Designing a minibinder against a GAF domain-containing protein from Bacillota

Target sequence: MNTLLKQYRALIENESDIIAIMSNTSAFIYENMKNLNWAGFYIMKDGELILGPFQGKVACYRINLDRGVCGYCARNKESIIVDDVHKFQDHIACDSASNSELVVPVIKNEKLFAVIDIDSFEFANFSEDDKKFIERVAENFAEKL

Starting binder: MAEYYRSLTPAQNERELQINRQVLKSTEAKYQSGRITKEELEERTQITKDRIRILKDVMRAQQ

The predicted pose of the binder on its target:
Amino acid sequence: MNTLLKQYRALIENESDIIAIMSNTSAFIYENMKNLNWAGFYIMKDGELILGPFQGKVACYRINLDRGVCGYCARNKESIIVDDVHKFQDHIACDSASNSELVVPVIKNEKLFAVIDIDSFEFANFSEDDKKFIERVAENFAEKL
Amino acid sequence: MAEYYRSLTPAQNERELQINRQVLKSTEAKYQSGRITKEELEERTQITKDRIRILKDVMRAQQ
Repeated sequence: MNTLLKQYRALIENESDIIAIMSNTSAFIYENMKNLNWAGFYIMKDGELILGPFQGKVACYRINLDRGVCGYCARNKESIIVDDVHKFQDHIACDSASNSELVVPVIKNEKLFAVIDIDSFEFANFSEDDKKFIERVAENFAEKL
Repeated sequence: MAEYYRSLTPAQNERELQINRQVLKSTEAKYQSGRITKEELEERTQITKDRIRILKDVMRAQQ
């Protein structure tokens, strides 16, 4: 049984403000996954990804869809685990301390709303189970859109 | 990397140094348990050792 997912659903159930929900989503992820140095949203606006609510150190304000793990995720609408960001083609290091990354798309009505970007200072920090968990978080969040 | 570490306080850089030392240990452990290849060990260790070298230089300048 996935107790964390039930806790997440309860956390966001009675709030309707999307910025507030994204803020607490970022905090929830940051507190409940191991070895993170960043967790947050990049929101699709006018053909690019714009920094949304997050936990961690300062980050890039804008990410081009042609670049980086987040760009890949947004273009393909596909979750991705990167065990070593330094080997990823077109990597953009918004947080120079990150070594591995998990990015999951937030899709509503077949349209990309945002990506959830999660970074770790460890190499190979994220498992397929971590990806599936964050995919379920993204799905539950998208119901609030 | 040097510019990034220069933007941090001495206390933050001490934590970054501890984190990178942890990453060296965890990378070695993954190699010894067969989870990563020798090539992955060498690549990830080199990245982390370079960061430690840069951190030490920056922290020395902050004294």

All structures and effects on binding here are a prediction model's presumably reasonable guesses, not measurements.

1. Problem: How does the starting binder fare with Q22R in helix 2 and I47K and T48Q in helix 3? Solution: It ranks far worse, with no reliable binding pose. Originally, binder Gln22 hydrogen-bonds to target Glu122, Ile47 rests against target His86 and Phe123, and Thr48 grazes Phe123. A charged lysine may suit those rings poorly, but the three effects cannot be separated.

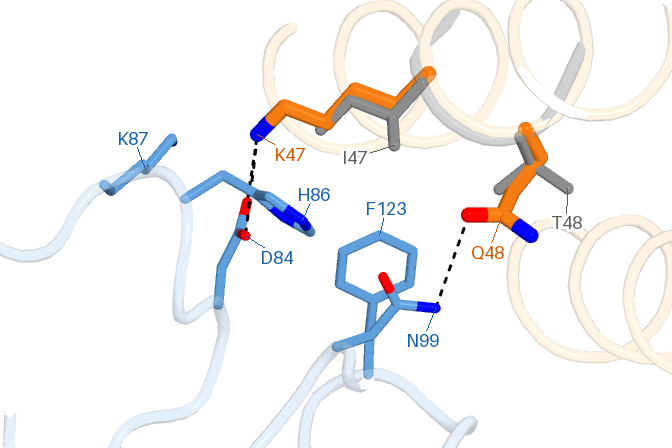
I47K and T48Q near target His86 and Phe123, with old side chains gray, new ones orange and target residues blue. The close-ups each come from a single predicted structure, whose polar contacts are dashed; the description keeps to bonds found in a majority of the models.

2. Problem: What do Y4F in helix 1, K30P in helix 2 and T48A do? Solution: The candidate ranks far worse and cannot be placed confidently. Binder Tyr4 normally lies against target Lys57, Ser96 and Ala97, while Lys30 hydrogen-bonds to the backbone of target Phe123. Proline tends to break helices, making it a plausible but unproven cause.

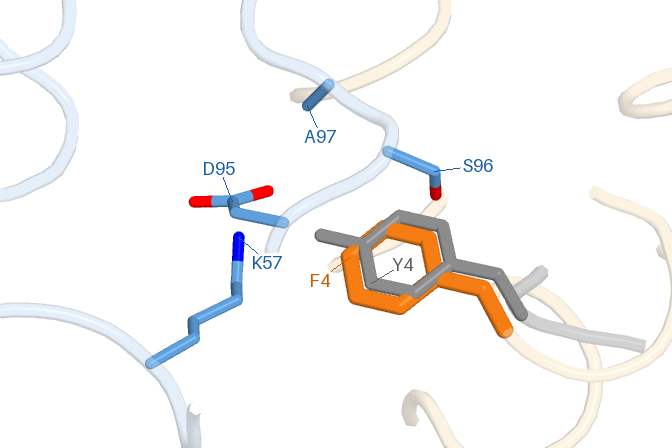
Y4F beside target Lys57, Ser96 and Ala97.

3. Problem: What follows from Y4W, E16F in helix 2, and I47M? Solution: A far worse ranking, without a dependable pose. Phenylalanine cannot keep binder Glu16's salt bridge to target Lys57, and the other mutations reshape two packing contacts. Any of them could contribute.

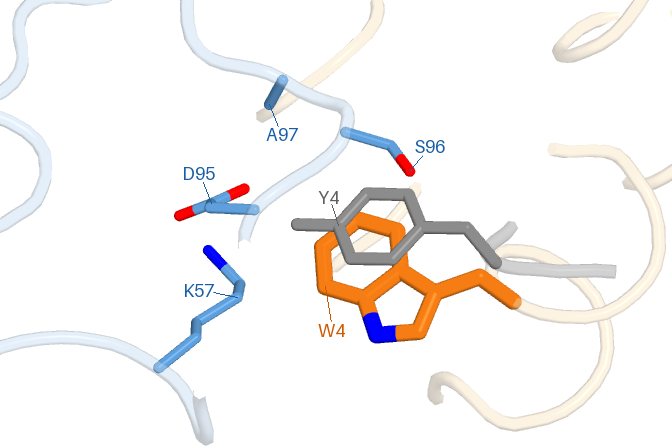
Y4W, laid onto the earlier pose, near target Lys57, Ser96 and Ala97.

4. Problem: How do Y4S and the helix 3 mutations E43R and R51Q rank? Solution: Far worse, with the binder's placement uncertain. Serine removes Tyr4's ring, and binder Glu43, though close to target Asp84's like charge, had a salt bridge to target Lys87. Glutamine may also be too short to replace binder Arg51, which hydrogen-bonds to target His86, Asn99 and the Ser96 backbone.

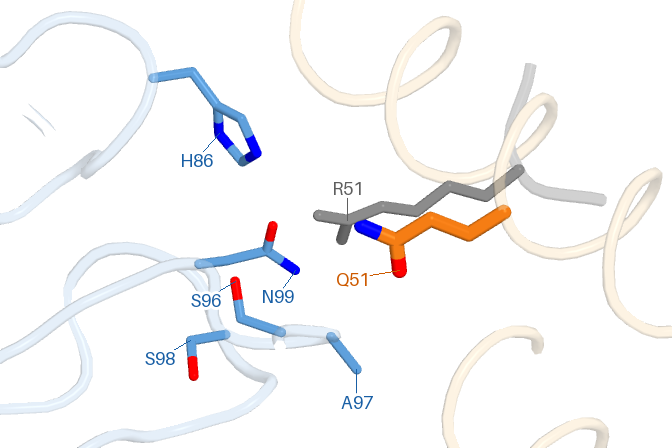
R51Q near target His86, Ser96 and Asn99.

5. Problem: What does V23I, in helix 2, do alone? Solution: It ranks far worse. Binder Val23 nestles against target Phe121, Glu122 and Phe123, whereas isoleucine keeps only Phe123. In these surroundings, the extra carbon apparently disturbs a close fit.

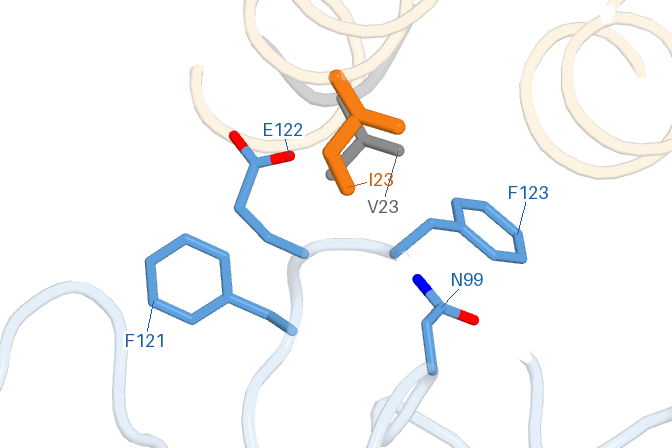
V23I beside target Phe121, Glu122 and Phe123.

6. Problem: What happens with K30A? Solution: This candidate ranks better and replaces the starting binder as the working design. Alanine gives up the hydrogen bond to target Phe123's backbone and makes no lasting target contact, while binder Ile47 also loses Phe123. These losses do not explain the gain, although alanine's preference for helices might help.

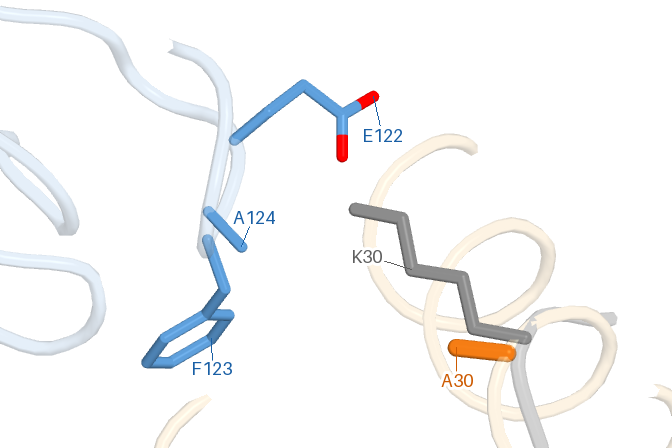
K30A near target Glu122, Phe123 and Ala124.

7. Problem: How does the working design respond to E16Q, with E43N and R44K in helix 3? Solution: It ranks far worse, and no convincing pose emerges. Neutral amides cannot form the binder's salt bridges to target Lys57 and Lys87, and lysine replaces the arginine lying against target Phe123. Losing both charge pairs may matter, but neither is tested alone.

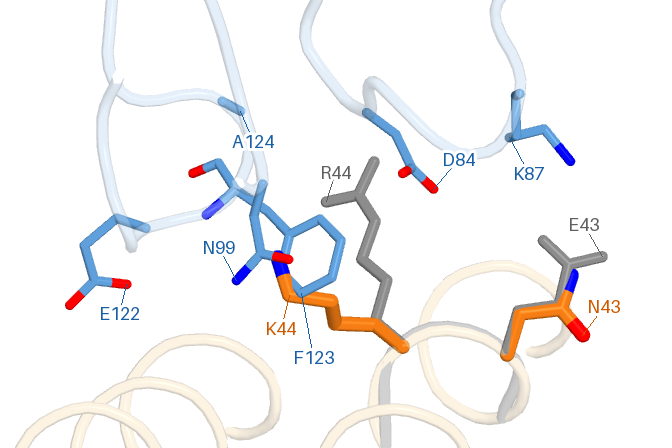
R44K and E43N, laid onto the earlier pose, near target Asp84, Lys87 and Phe123.

8. Problem: What is the effect of V23N? Solution: The ranking is far worse, and the model cannot settle on a pose. Binder Val23 sits against target Phe121, Glu122 and Phe123, whose two aromatic rings probably make poor partners for a polar amide.

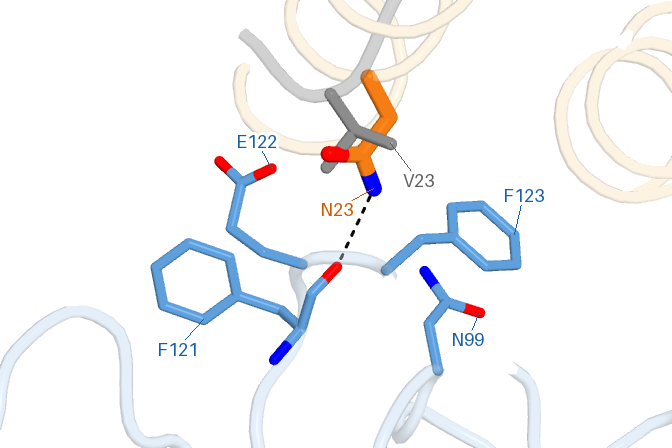
V23N beside target Phe121, Glu122 and Phe123.

9. Problem: Where do Y4Q, E43W and I47Y leave the candidate? Solution: It ranks far worse, lacking a trustworthy pose. The binder gives up its ring beside target Lys57 and its salt bridge to target Lys87, and gains bulk where Ile47 met target His86. No single mutation can be blamed.

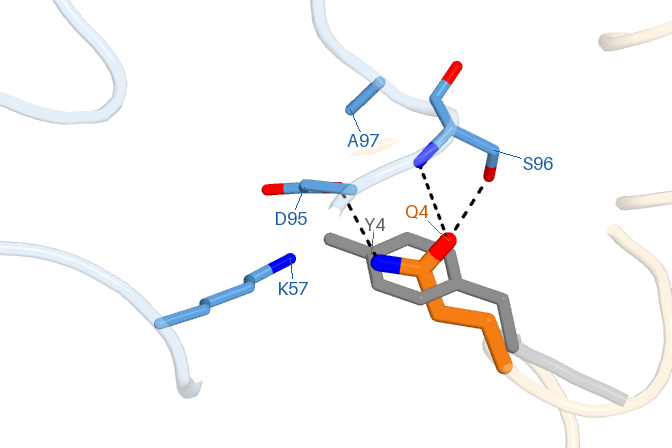
Y4Q near target Lys57, Ser96 and Ala97.

10. Problem: What about L8Y in a loop, with I19L and Q22R in helix 2? Solution: The candidate ranks about the same, so the working design stays. Binder Tyr8 and Leu19 keep their predecessors' contacts with target Lys57 and Phe121, respectively. Arg22 trades the hydrogen bond to target Glu122 for one to target Asn35 and leans on Phe121, while binder Glu16 loses its salt bridge. Gains and losses may cancel.

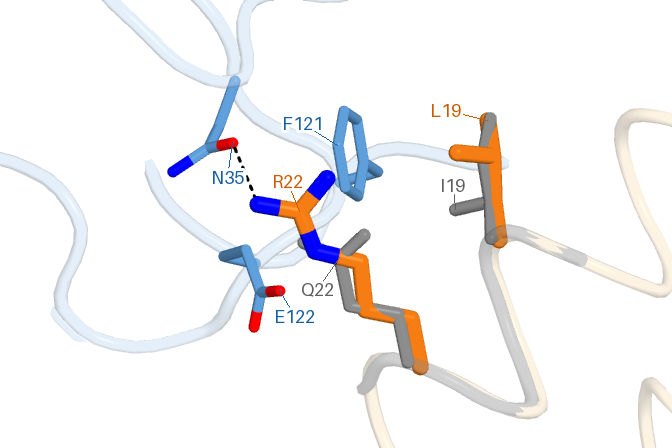
Q22R and I19L near target Asn35, Phe121 and Glu122.

11. Problem: How does V23I fare now that the binder carries Ala30? Solution: It ranks far worse here too. Isoleucine again touches only target Phe123, losing valine's contacts with Phe121 and Glu122. Shortening binder residue 30 evidently does not accommodate it.

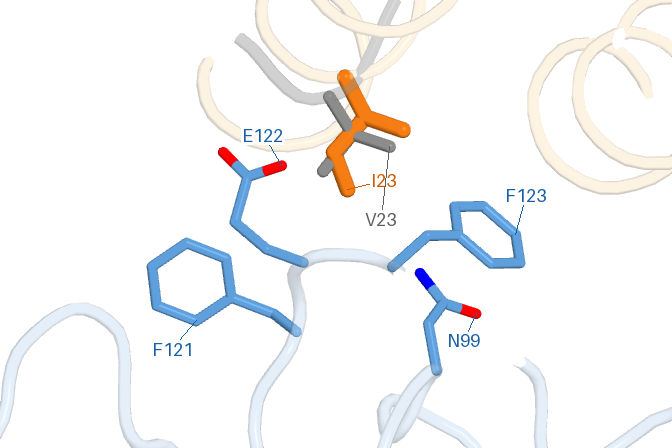
V23I beside target Phe121, Glu122 and Phe123.

12. Problem: What does T48V do? Solution: The ranking is essentially unchanged, and the mutation is not kept. Valine resembles threonine in shape but lacks the hydroxyl. Both only brush target Phe123, so this swap probably has little to act on.

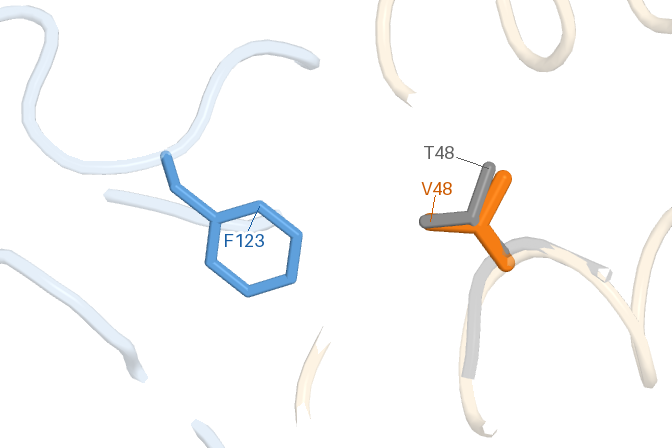
T48V near target Phe123.

13. Problem: How does R51T fare? Solution: On its own it ranks far worse, leaving no credible pose. Binder Arg51 reaches target His86, Asn99 and the Ser96 backbone with hydrogen bonds. Threonine has neither arginine's length nor its several donors, which suggests that this network anchors the binder.

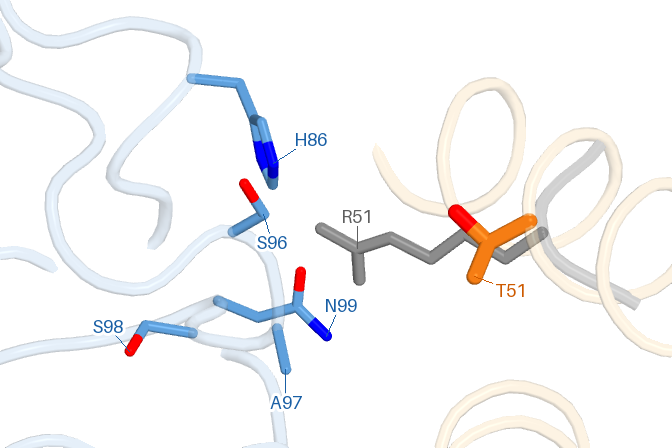
R51T, laid onto the earlier pose, near target His86, Ser96 and Asn99.

14. Problem: What comes of L8I? Solution: The candidate ranks worse. Binder Leu8 rests against target Lys57, which isoleucine scarcely reaches, and binder Tyr4 loses its contact with target Ala97. Branching nearer the backbone may loosen the packing at this end.

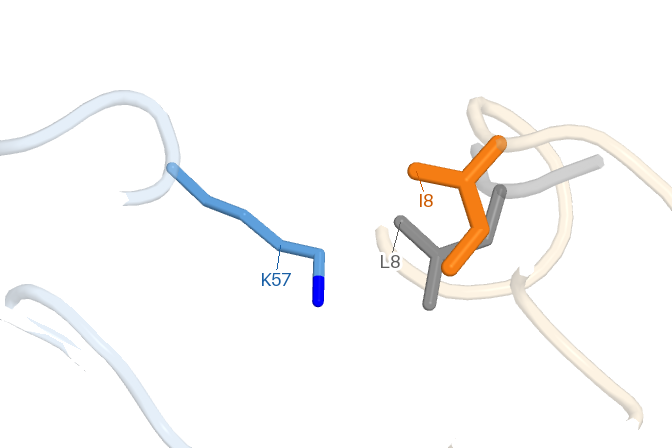
L8I beside target Lys57.

15. Problem: What happens when V23I, A30K and R44W are combined? Solution: The candidate ranks better and becomes the working design. Where binder Arg44 met only target Phe123, tryptophan spreads across Asp83, Asp84, Phe123 and Ala124 and hydrogen-bonds to Asp84. Binder Ile23 contacts target Phe121 and Phe123. The restored Lys30 regains its bond to Phe123's backbone, forms a salt bridge with target Glu122 and touches Ala124. Elsewhere, binder Tyr4 gains a hydrogen bond to target Lys57, and binder Glu40 approaches the like charge of Asp83. Binder Leu8 and Ile47 lose their contacts, and Arg51 loses its bond to target Ser96. This sequence differs from candidate 5 only by R44W, so tryptophan makes the difference between them, probably through its broad contact surface. Whether Ile23 or Lys30 adds anything remains unknown.

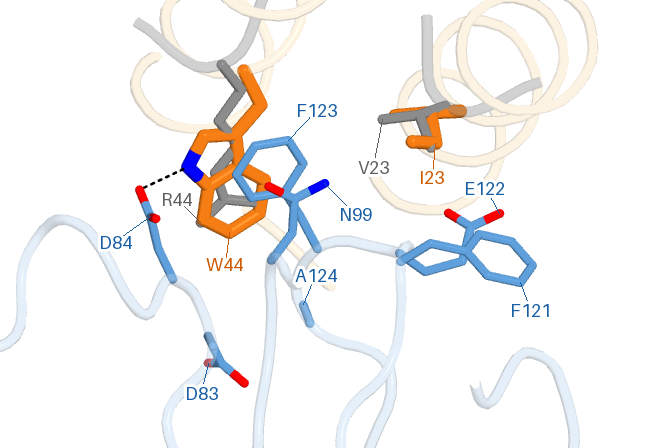
V23I and R44W near target Asp83, Asp84, Phe121, Phe123 and Ala124.

16. Problem: How does this working design take E16K, I23F and R51Q? Solution: It ranks far worse, with no well-defined pose. Lysine puts a positive charge where binder Glu16 paired with target Lys57, phenylalanine may crowd target Phe121 and Phe123, and glutamine may fall short of target His86 and Asn99. Their individual costs are unknown.

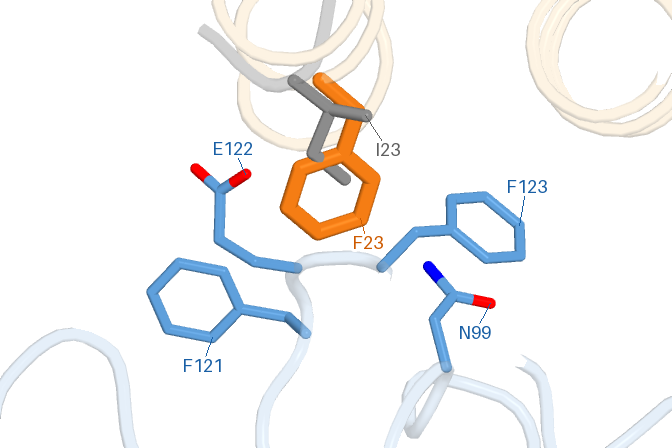
I23F beside target Phe121, Glu122 and Phe123.

Candidate 15 is the best overall. It ranks far better than the start, has a confidently predicted interface, and differs from it only by V23I and R44W.

Final binder: MAEYYRSLTPAQNERELQINRQILKSTEAKYQSGRITKEELEEWTQITKDRIRILKDVMRAQQ

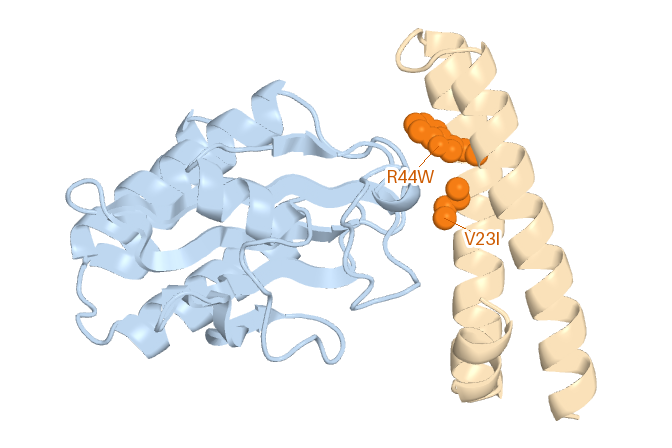
The final complex, with target pale blue, binder pale orange and side chains that differ from the start as orange spheres.

The predictions favor a binder with tryptophan at position 44, covering the target surface from Asp83 to Ala124, and arginine at 51, hydrogen-bonding to target His86 and Asn99. Target Phe121 and Phe123 suit compact hydrophobic side chains: isoleucine or leucine at binder position 19, and valine at 23, or isoleucine there when Trp44 is present. The best design also uses Ser26 and Lys30 against target Glu122, though alanine at 30 ranks better in the starting context. Binder Tyr4 and Glu16 meet target Lys57, and Glu43 pairs with target Lys87, but none of these three is tested alone.

The predictions argue against shortening Arg51, placing asparagine at 23, using Ile23 alongside Arg44, or swapping Leu8 for isoleucine. Proline in helix 2 and removal or reversal of the charges facing the target's lysines also look risky, though that evidence comes only from combined mutations.